User: The target is small ribosomal subunit protein bS6, from Bacteria candidate phyla.

Target sequence: MIMKKYELTILFAKDNKEAESATTAILKGLGVKKIKSNSWGVKPLAYPIKKHTEALYIYFEFEADPKTAKELGLKLKLQENIIRSLLVIAE

Starting nanobody, numbered sequentially: QVQLQESGGGLVEAGGSLRLSCLGSGLYRRLFDMGWFRQAPGKEREFVASIALYESDTNYADSVKGRFTISRDNAKNTVYLQMSSLKPEDTAVYYCAGASTLSSDVWGQGTQVTVSS

Computed backbone of the complex, before any changes:
């Protein structure tokens, strides 16, 4: 089992009060380790993305094996309240 | 930080074509979307087109629909704007911009496009 550190940035609709807790629940349900989260707040977008002119930015760090990270990516794509997400291996 | 470099601008006759390129090397992997804006003298910067880097979304301003095509090549860290049927009204400095996982958007320095009648 090879654990890697990941950074996940997610853009939510500005009024999504459940965004951080719902994402944290998904991470916990997958068994990822050392979850840290930080809200960057609501920020304007340079151009509309999926008709949104601003978005709530939430940042997560966690540790997981690559199989678990792939499963997370699939689960996040099913979330209709996510404007964008980007999961990268931390350097 | 991510550095964006535009290229491909120049002088072209009305009805002609140009392809702009935007190289986002450095932290390209930290961008969600890239797009193009333009600014004519004395006017506000306006949106032209955008493309998601890891999804299938594209968007165009009404003024360029059917004439401009945005595309990407993630292996080359590059986004393109193919401009066709150019009009004098398309004359502007064209800026590449990226929506970043970092806390601020990233912009290029701009490339001049001049369309002569």
């Amino acid at each position: 089992m090879i654990m890697k550190k990941y950074e996940l940035t997610i853009l939510f609709a500005k009024d999504n009060k459940e965004a951080e807790s719902a994402t944290t629940a998904i991470l916990k349900g997958l068994g990822v380790k050392k979850i840290k989260s930080n809200s960057w707040g609501v920020k304007p977008l340079a151009y509309p993305i999926k008709k949104h002119t601003e978005a709530l930015y939430i940042y997560f760090e966690f540790e997981a094996d690559p199989k678990t990270a792939k499963e997370l990516g699939l689960k996040l794509k099913l979330q209709e309240n996510i404007i964008r997400s980007l999961l990268v291996i931390a350097e | 930080q991510v550095q964006l470099q535009e290229s491909g601008g120049g002088l072209v006759e009305a009805g002609g074509s140009l392809r702009l390129s935007c190289l986002g090397s450095g932290l390209y992997r930290r961008l969600f979307d890239m797009g193009w804006f333009r600014q004519a003298p004395g006017k506000e910067r306006e949106f032209v087109a955008s493309i998601a880097l890891y999804e299938s979304d594209t968007n165009y301003a009404d003024s360029v629909k059917g004439r401009f095509t945005i595309s990407r090549d993630n292996a080359k860290n590059t986004v393109y704007l193919q401009m066709s049927s150019l009009k004098p009204e398309d004359t502007a400095v064209y800026y590449c911009a990226g929506a970043s996982t970092l806390s601020s958007d990233v912009w290029g320095q701009g490339t001049q496009v001049t369309v002569s009648s």

Reply: All structures and binding effects discussed here are predicted by computation, not measured in a laboratory.

User: Is the nanobody's E55G variant predicted to be the better binder?

Reply: No, it is predicted to be worse. E55, in CDR2, forms salt bridges with the target's K50 and R84 and also rests against R84. Glycine has no side chain and keeps no stable contact. The binder's D105 gains packing against the target's A46, but that apparently cannot replace an acid serving two positive charges. The starting design remains the current lead.

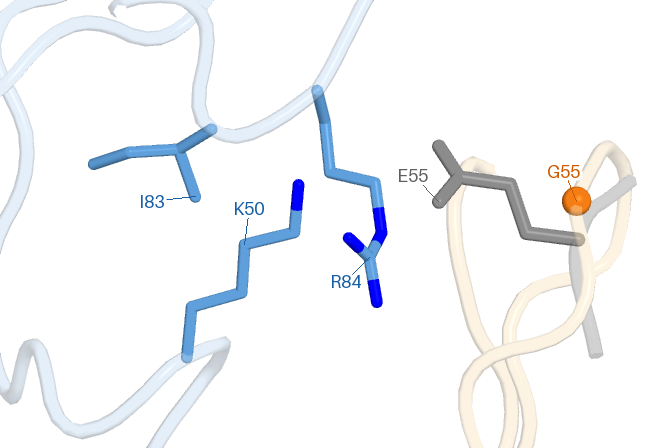
E55G beside the target's K50, I83 and R84, with the old side chain gray, the new one orange and target residues blue. In every panel, a dashed line is a polar contact in that particular model; the text goes by what most predictions agree on, which may be fewer bonds.

User: Before I order R29Y, does it hurt predicted binding?

Reply: No, it is essentially neutral. R29, in CDR1, only grazes the target's L86, V88 and I89, and tyrosine grazes the first two. The binder's F32 trades the target's T9, S85 and L86 for Y57, while the binder's D57 settles against the target's R84. These shifts seem to balance out, and the edit is not kept.

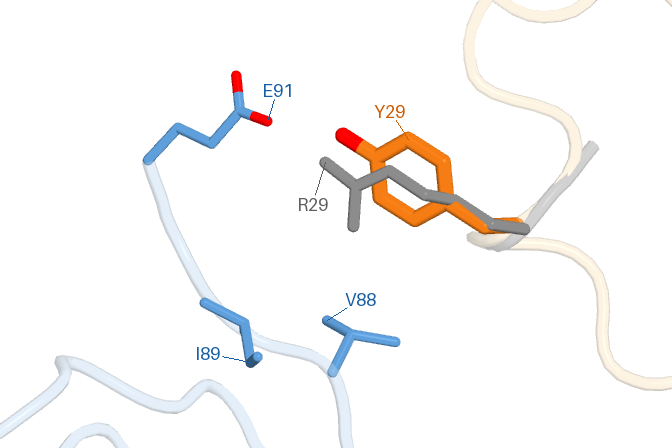
R29Y with the target's V88, I89 and E91.

User: Describe how the D57E variant binds compared with the current lead.

Reply: It is predicted to bind about as well. The binder's D57, in CDR2, forms a salt bridge with the target's R84. The longer glutamate keeps that bridge and adds a hydrogen bond to the backbone of the target's K50, without a clear benefit. The charge probably matters more than the reach, and D57 stays.

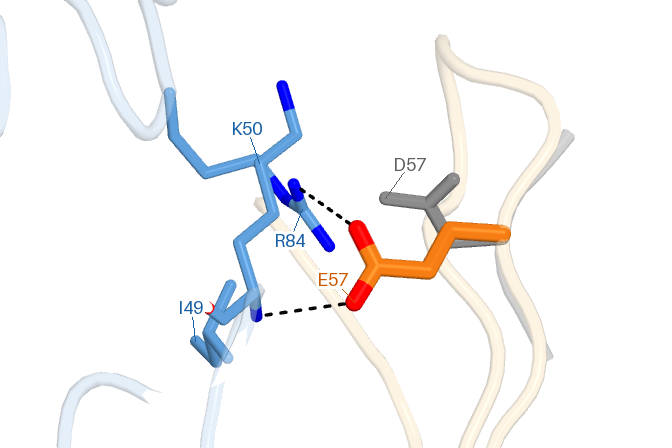
D57E with the target's I49, K50 and R84.

User: Does R29L come out as the better binder?

Reply: No, it is predicted to be far worse. With leucine, the nanobody has no reliably modelled position on the target. Arginine's faint contacts with the target's L86, V88 and I89 do not explain so large a loss, especially as tyrosine is tolerated here. The edit is dropped.

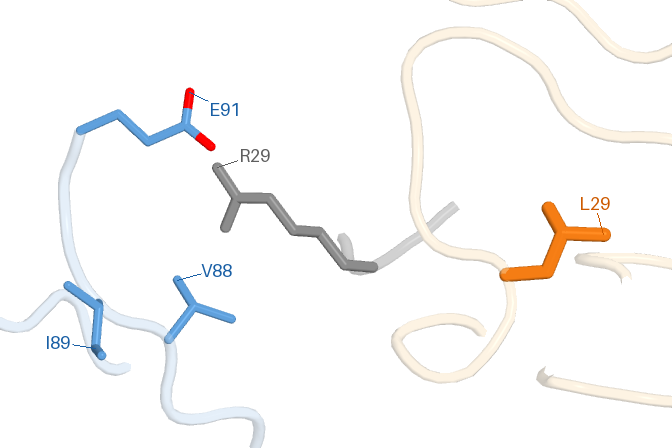
R29L laid onto the earlier design's pose, with the target's V88, I89 and E91.

User: Would S50R hurt binding?

Reply: Yes, predicted binding suffers badly. The binder's S50, in CDR2, sits against the target's Y47, as do its D33, F37 and F47. With arginine, no convincing complex emerges. A long, positive side chain probably crowds this shared site and may be repelled by the target's nearby R84. Serine stays.

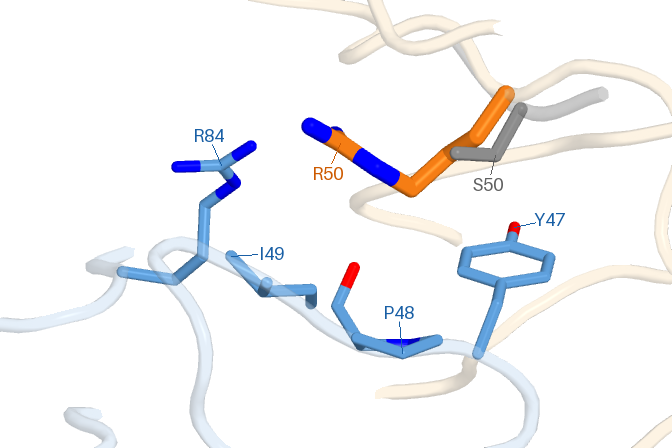
S50R with the target's Y47, P48, I49 and R84.

User: How does S100D compare with the current lead?

Reply: Its predicted binding is much the same. Serine and aspartate at this CDR3 position both just brush the target's Y57, so the new charge has no evident partner. The binder's F32 and D33 pick up the target's I49, and its D57 meets the target's K50, but F32 leaves the target's T9, S85 and L86. The edit is not adopted.

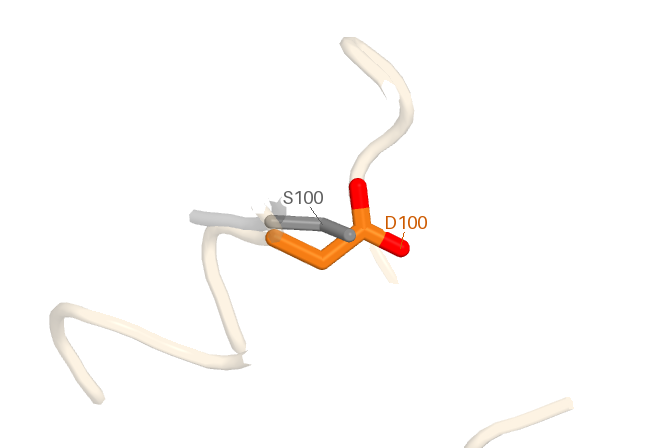
S100D, with no target residue close enough to be drawn.

User: Is D33I predicted to improve binding?

Reply: No, it is predicted to be much worse. D33, in CDR1, both lies against the target's Y47 and forms a salt bridge with the target's R84. Isoleucine offers a nonpolar surface but no charge, and the variant cannot be docked with confidence. Losing the partner for R84 is a likely cause, so D33 stays.

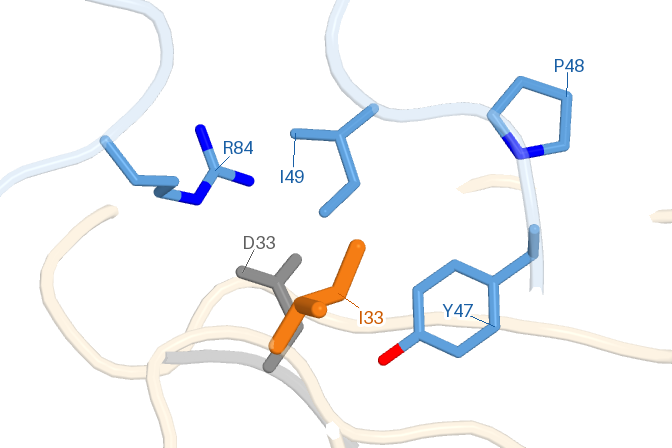
D33I laid onto the earlier design's pose, with the target's Y47, I49, P48 and R84.

User: Before I order D57K, is there a cost to binding?

Reply: Yes, a large predicted one. Lysine replaces the acid that pairs with the target's R84, putting a positive charge near both that arginine and the target's K50. No dependable binding arrangement remains. Since aspartate and glutamate both work here, charge reversal is the likely problem. The current lead is unchanged.

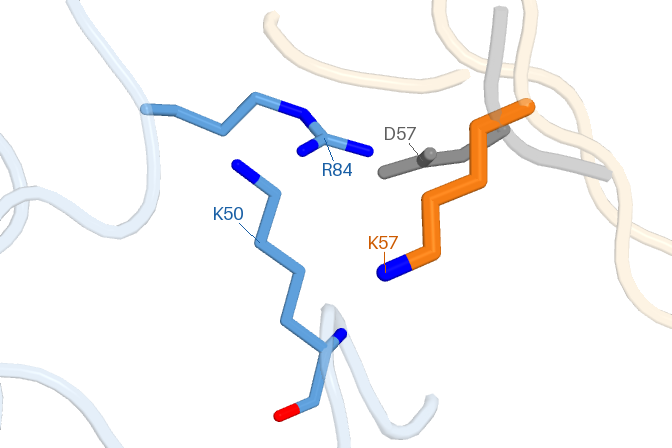
D57K laid onto the earlier design's pose, with the target's K50 and R84.

User: Describe how T101S binds relative to the current lead.

Reply: It is predicted to bind more tightly. T101, in CDR3, touches the target's T9 and L86. Serine, one methyl group smaller, keeps only T9, while the backbone of the binder's S103 gains a hydrogen bond to the target's K43. The smaller side chain may let the loop settle more comfortably against the target. This variant becomes the current lead.

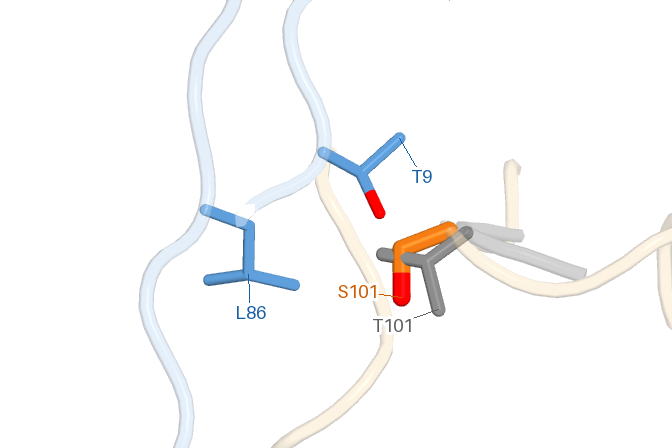
T101S with the target's T9 and L86.

User: With T101S in place, is R29S the better binder?

Reply: No, it is predicted to be worse. Arginine and serine both make only glancing contact with the target's L86 and V88, and the binder's R30 even gains packing on V88. The contacts do not account for the decline. R29 is retained.

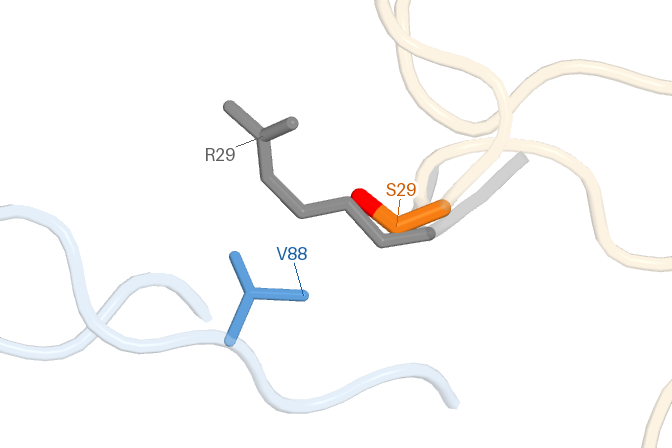
R29S with the target's V88.

User: Does D33S hurt binding?

Reply: Yes, predicted binding falls sharply, and the complex is no longer modelled with confidence. Serine is small and polar, but it cannot reproduce aspartate's salt bridge to the target's R84 and offers less surface to the target's Y47. Isoleucine and serine are very different yet fare alike, which points to the negative charge they both lack. D33 stays.

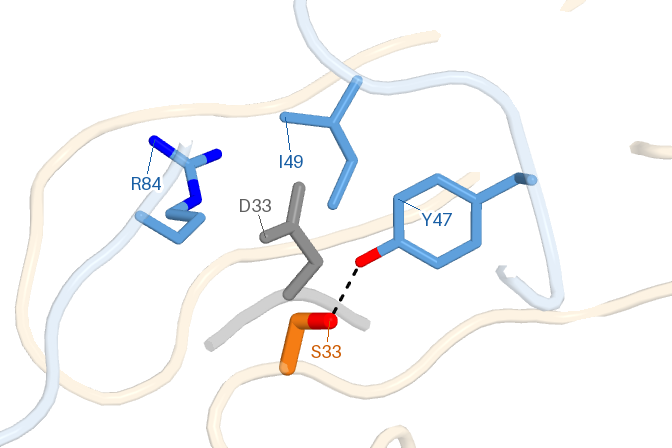
D33S with the target's Y47, I49 and R84.

User: How does R29L bind now that the current lead carries T101S?

Reply: It is again predicted to bind far more weakly, with no trustworthy placement on the target. Arginine only skims the target's L86 and V88, so direct contacts still give no explanation. An effect on the shape of CDR1 is possible, but that is conjecture. The edit is discarded.

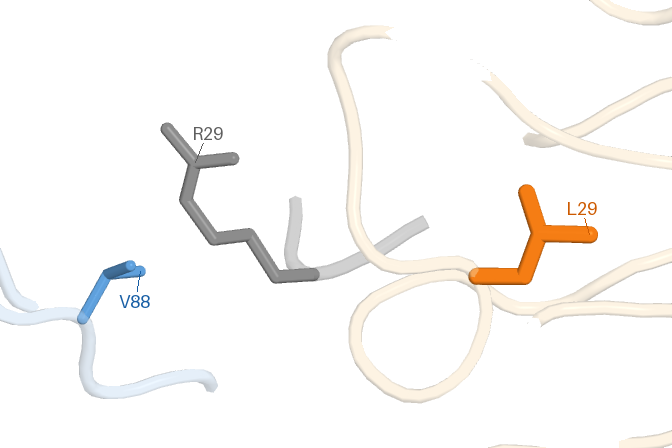
R29L laid onto the pose of the earlier T101S design, with the target's V88.

User: Is R30Y predicted to be the better binder?

Reply: Yes, it is predicted to be better. R30, in CDR1, forms a salt bridge with the target's E7. Tyrosine hydrogen-bonds to E7 instead and packs against both E7 and the target's V88. A ring with a polar tip seems to suit this pairing of an acid and a nonpolar neighbor.

Elsewhere, the binder's D33 gains a hydrogen bond to the target's Y47, and its D57 packs against the target's R84. The binder's F32 moves from the target's T9 and S85 to Y57, and its S103 loses the bond to the target's K43. The current lead now carries T101S and R30Y.

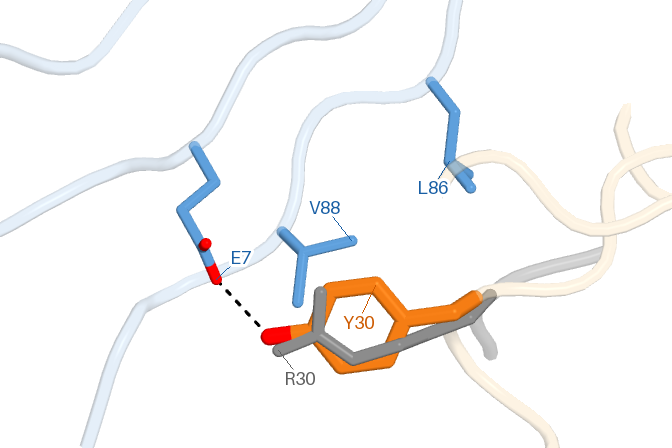
R30Y with the target's E7, L86 and V88.

User: Before I order F32L, does binding suffer?

Reply: Yes, it is predicted to weaken. F32, in CDR1, spans the target's L11, Y57 and R84, whereas leucine reaches L11 and L86. The binder's D33 also loses its hydrogen bond to the target's Y47. The binder's L102 gains packing on the target's Y59, and its D105 bonds to the backbone of the target's A46, but these do not make up the difference. The broad aromatic ring probably fills this site better, and F32 stays.

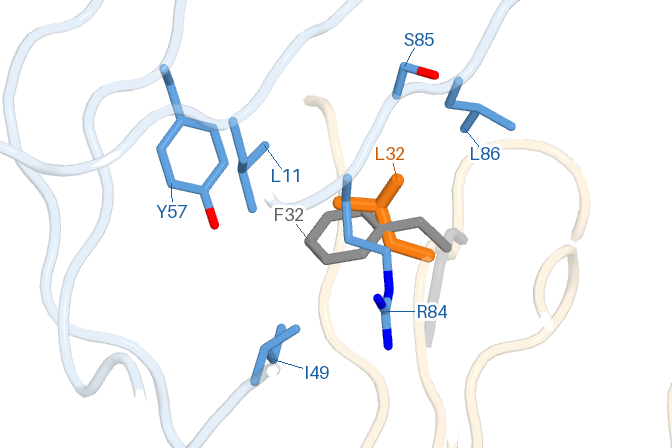
F32L with the target's L11, I49, Y57, R84, S85 and L86.

User: Describe how A52I binds compared with the current lead.

Reply: It is predicted to bind much more weakly. Alanine and isoleucine at this CDR2 position both have only marginal contact with the target's R84. However, the binder's E55 loses its salt bridge to the target's K50 and its packing on R84, while the binder's F32 slips from the target's Y57 to T9 and S85. The branched side chain probably disturbs the neighboring acid's placement. A52 is kept.

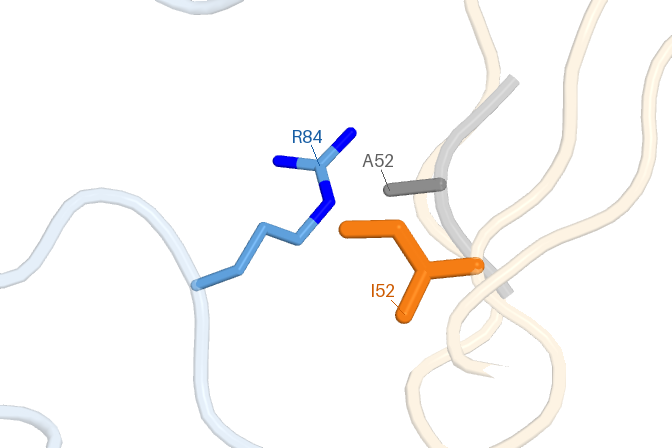
A52I with the target's R84.

User: Does Y30W make a better binder?

Reply: No, the prediction is far worse, with no well-defined complex. Tyrosine hydrogen-bonds to the target's E7 while lying against E7 and V88. Tryptophan is wider and carries its hydrogen-bond donor in a different place. It may be unable to serve E7 as tyrosine and arginine do, or may simply not fit. Y30 stays.

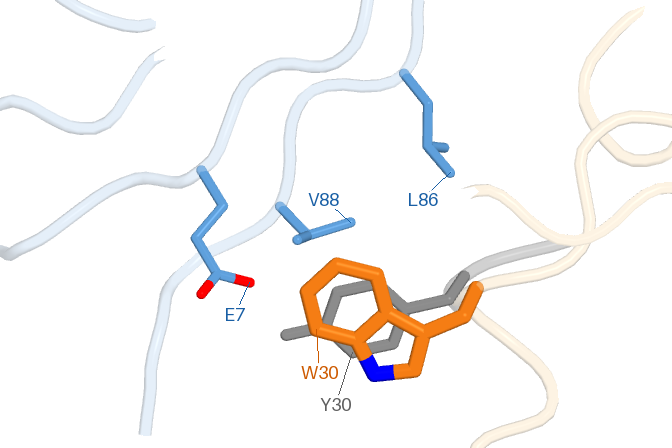
Y30W with the target's E7, L86 and V88.

User: Would A97V hurt binding?

Reply: No, it is predicted to help. A97, at the base of CDR3, has no lasting contact with the target. Valine reaches the target's Y47, and the backbone of the binder's M34 gains a hydrogen bond to that same tyrosine. The two extra methyl groups plausibly fill a gap beside the ring and steady it. A97V joins T101S and R30Y in the current lead.

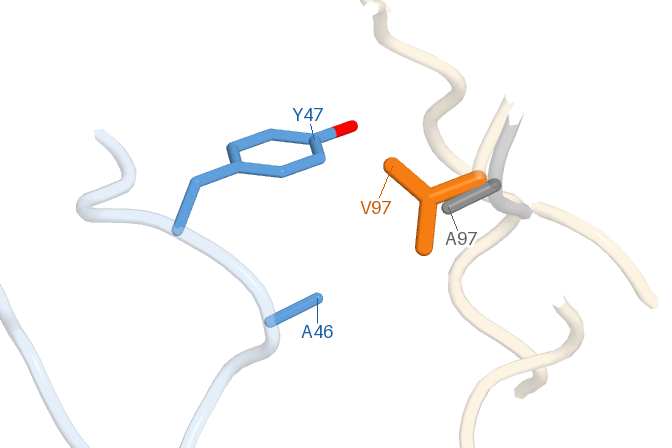
A97V with the target's A46 and Y47.

User: How does D105N bind compared with the current lead?

Reply: It is predicted to bind about equally well. Aspartate and asparagine have similar shapes, and at this CDR3 position both rest against the target's A46. With no salt bridge at stake, the charge appears dispensable. The edit is not carried forward.

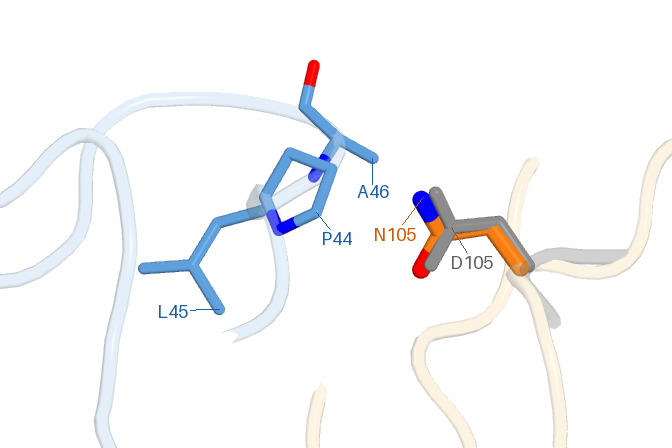
D105N with the target's P44, L45 and A46.

User: Which design is best overall?

Reply: The one carrying R30Y, A97V and T101S. It is predicted to bind far better than the start, with a confidently modelled interface.

Final sequence: QVQLQESGGGLVEAGGSLRLSCLGSGLYRYLFDMGWFRQAPGKEREFVASIALYESDTNYADSVKGRFTISRDNAKNTVYLQMSSLKPEDTAVYYCVGASSLSSDVWGQGTQVTVSS

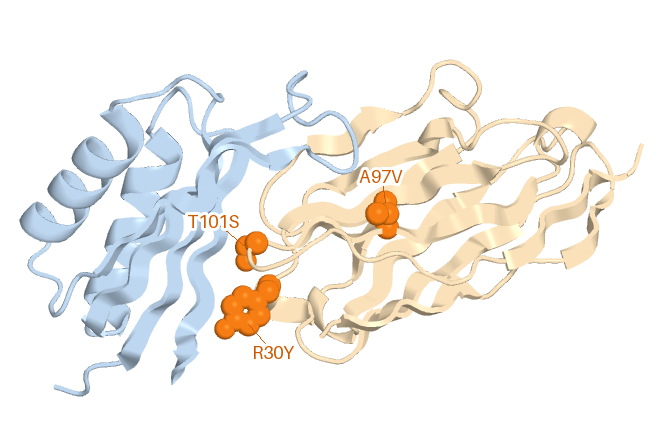
The whole final complex, with the target pale blue, the binder pale orange and side chains that differ from the start shown as orange spheres.

User: What does this target want from a binder?

Reply: The predictions favor acids around the target's R84, supplied by the binder's D33, E55 and D57, with E55 also reaching the target's K50. Either acid serves at 57. They also favor a snug enclosure for the target's loop residue Y47, built from the binder's D33, M34 backbone, S50, V97 and framework residues F37 and F47.

Along the target's strands, the predictions favor aromatic side chains of the right size. The binder's Y30 serves the target's E7 and V88, and its F32 covers the target's L11, Y57, R84 and L86, with the binder's Y54 also on L86. In CDR3, serine is preferred to threonine at 101, beside the target's T9, while 100 and 105 tolerate the polar swaps tried.

The predictions argue against removing the acids at binder positions 33 and 55, placing positive charge at 50 or 57, or adding bulk at 52. They also disfavor tryptophan at 30, leucine at 32, and leucine or serine at 29, a position that matters more than its light contacts suggest.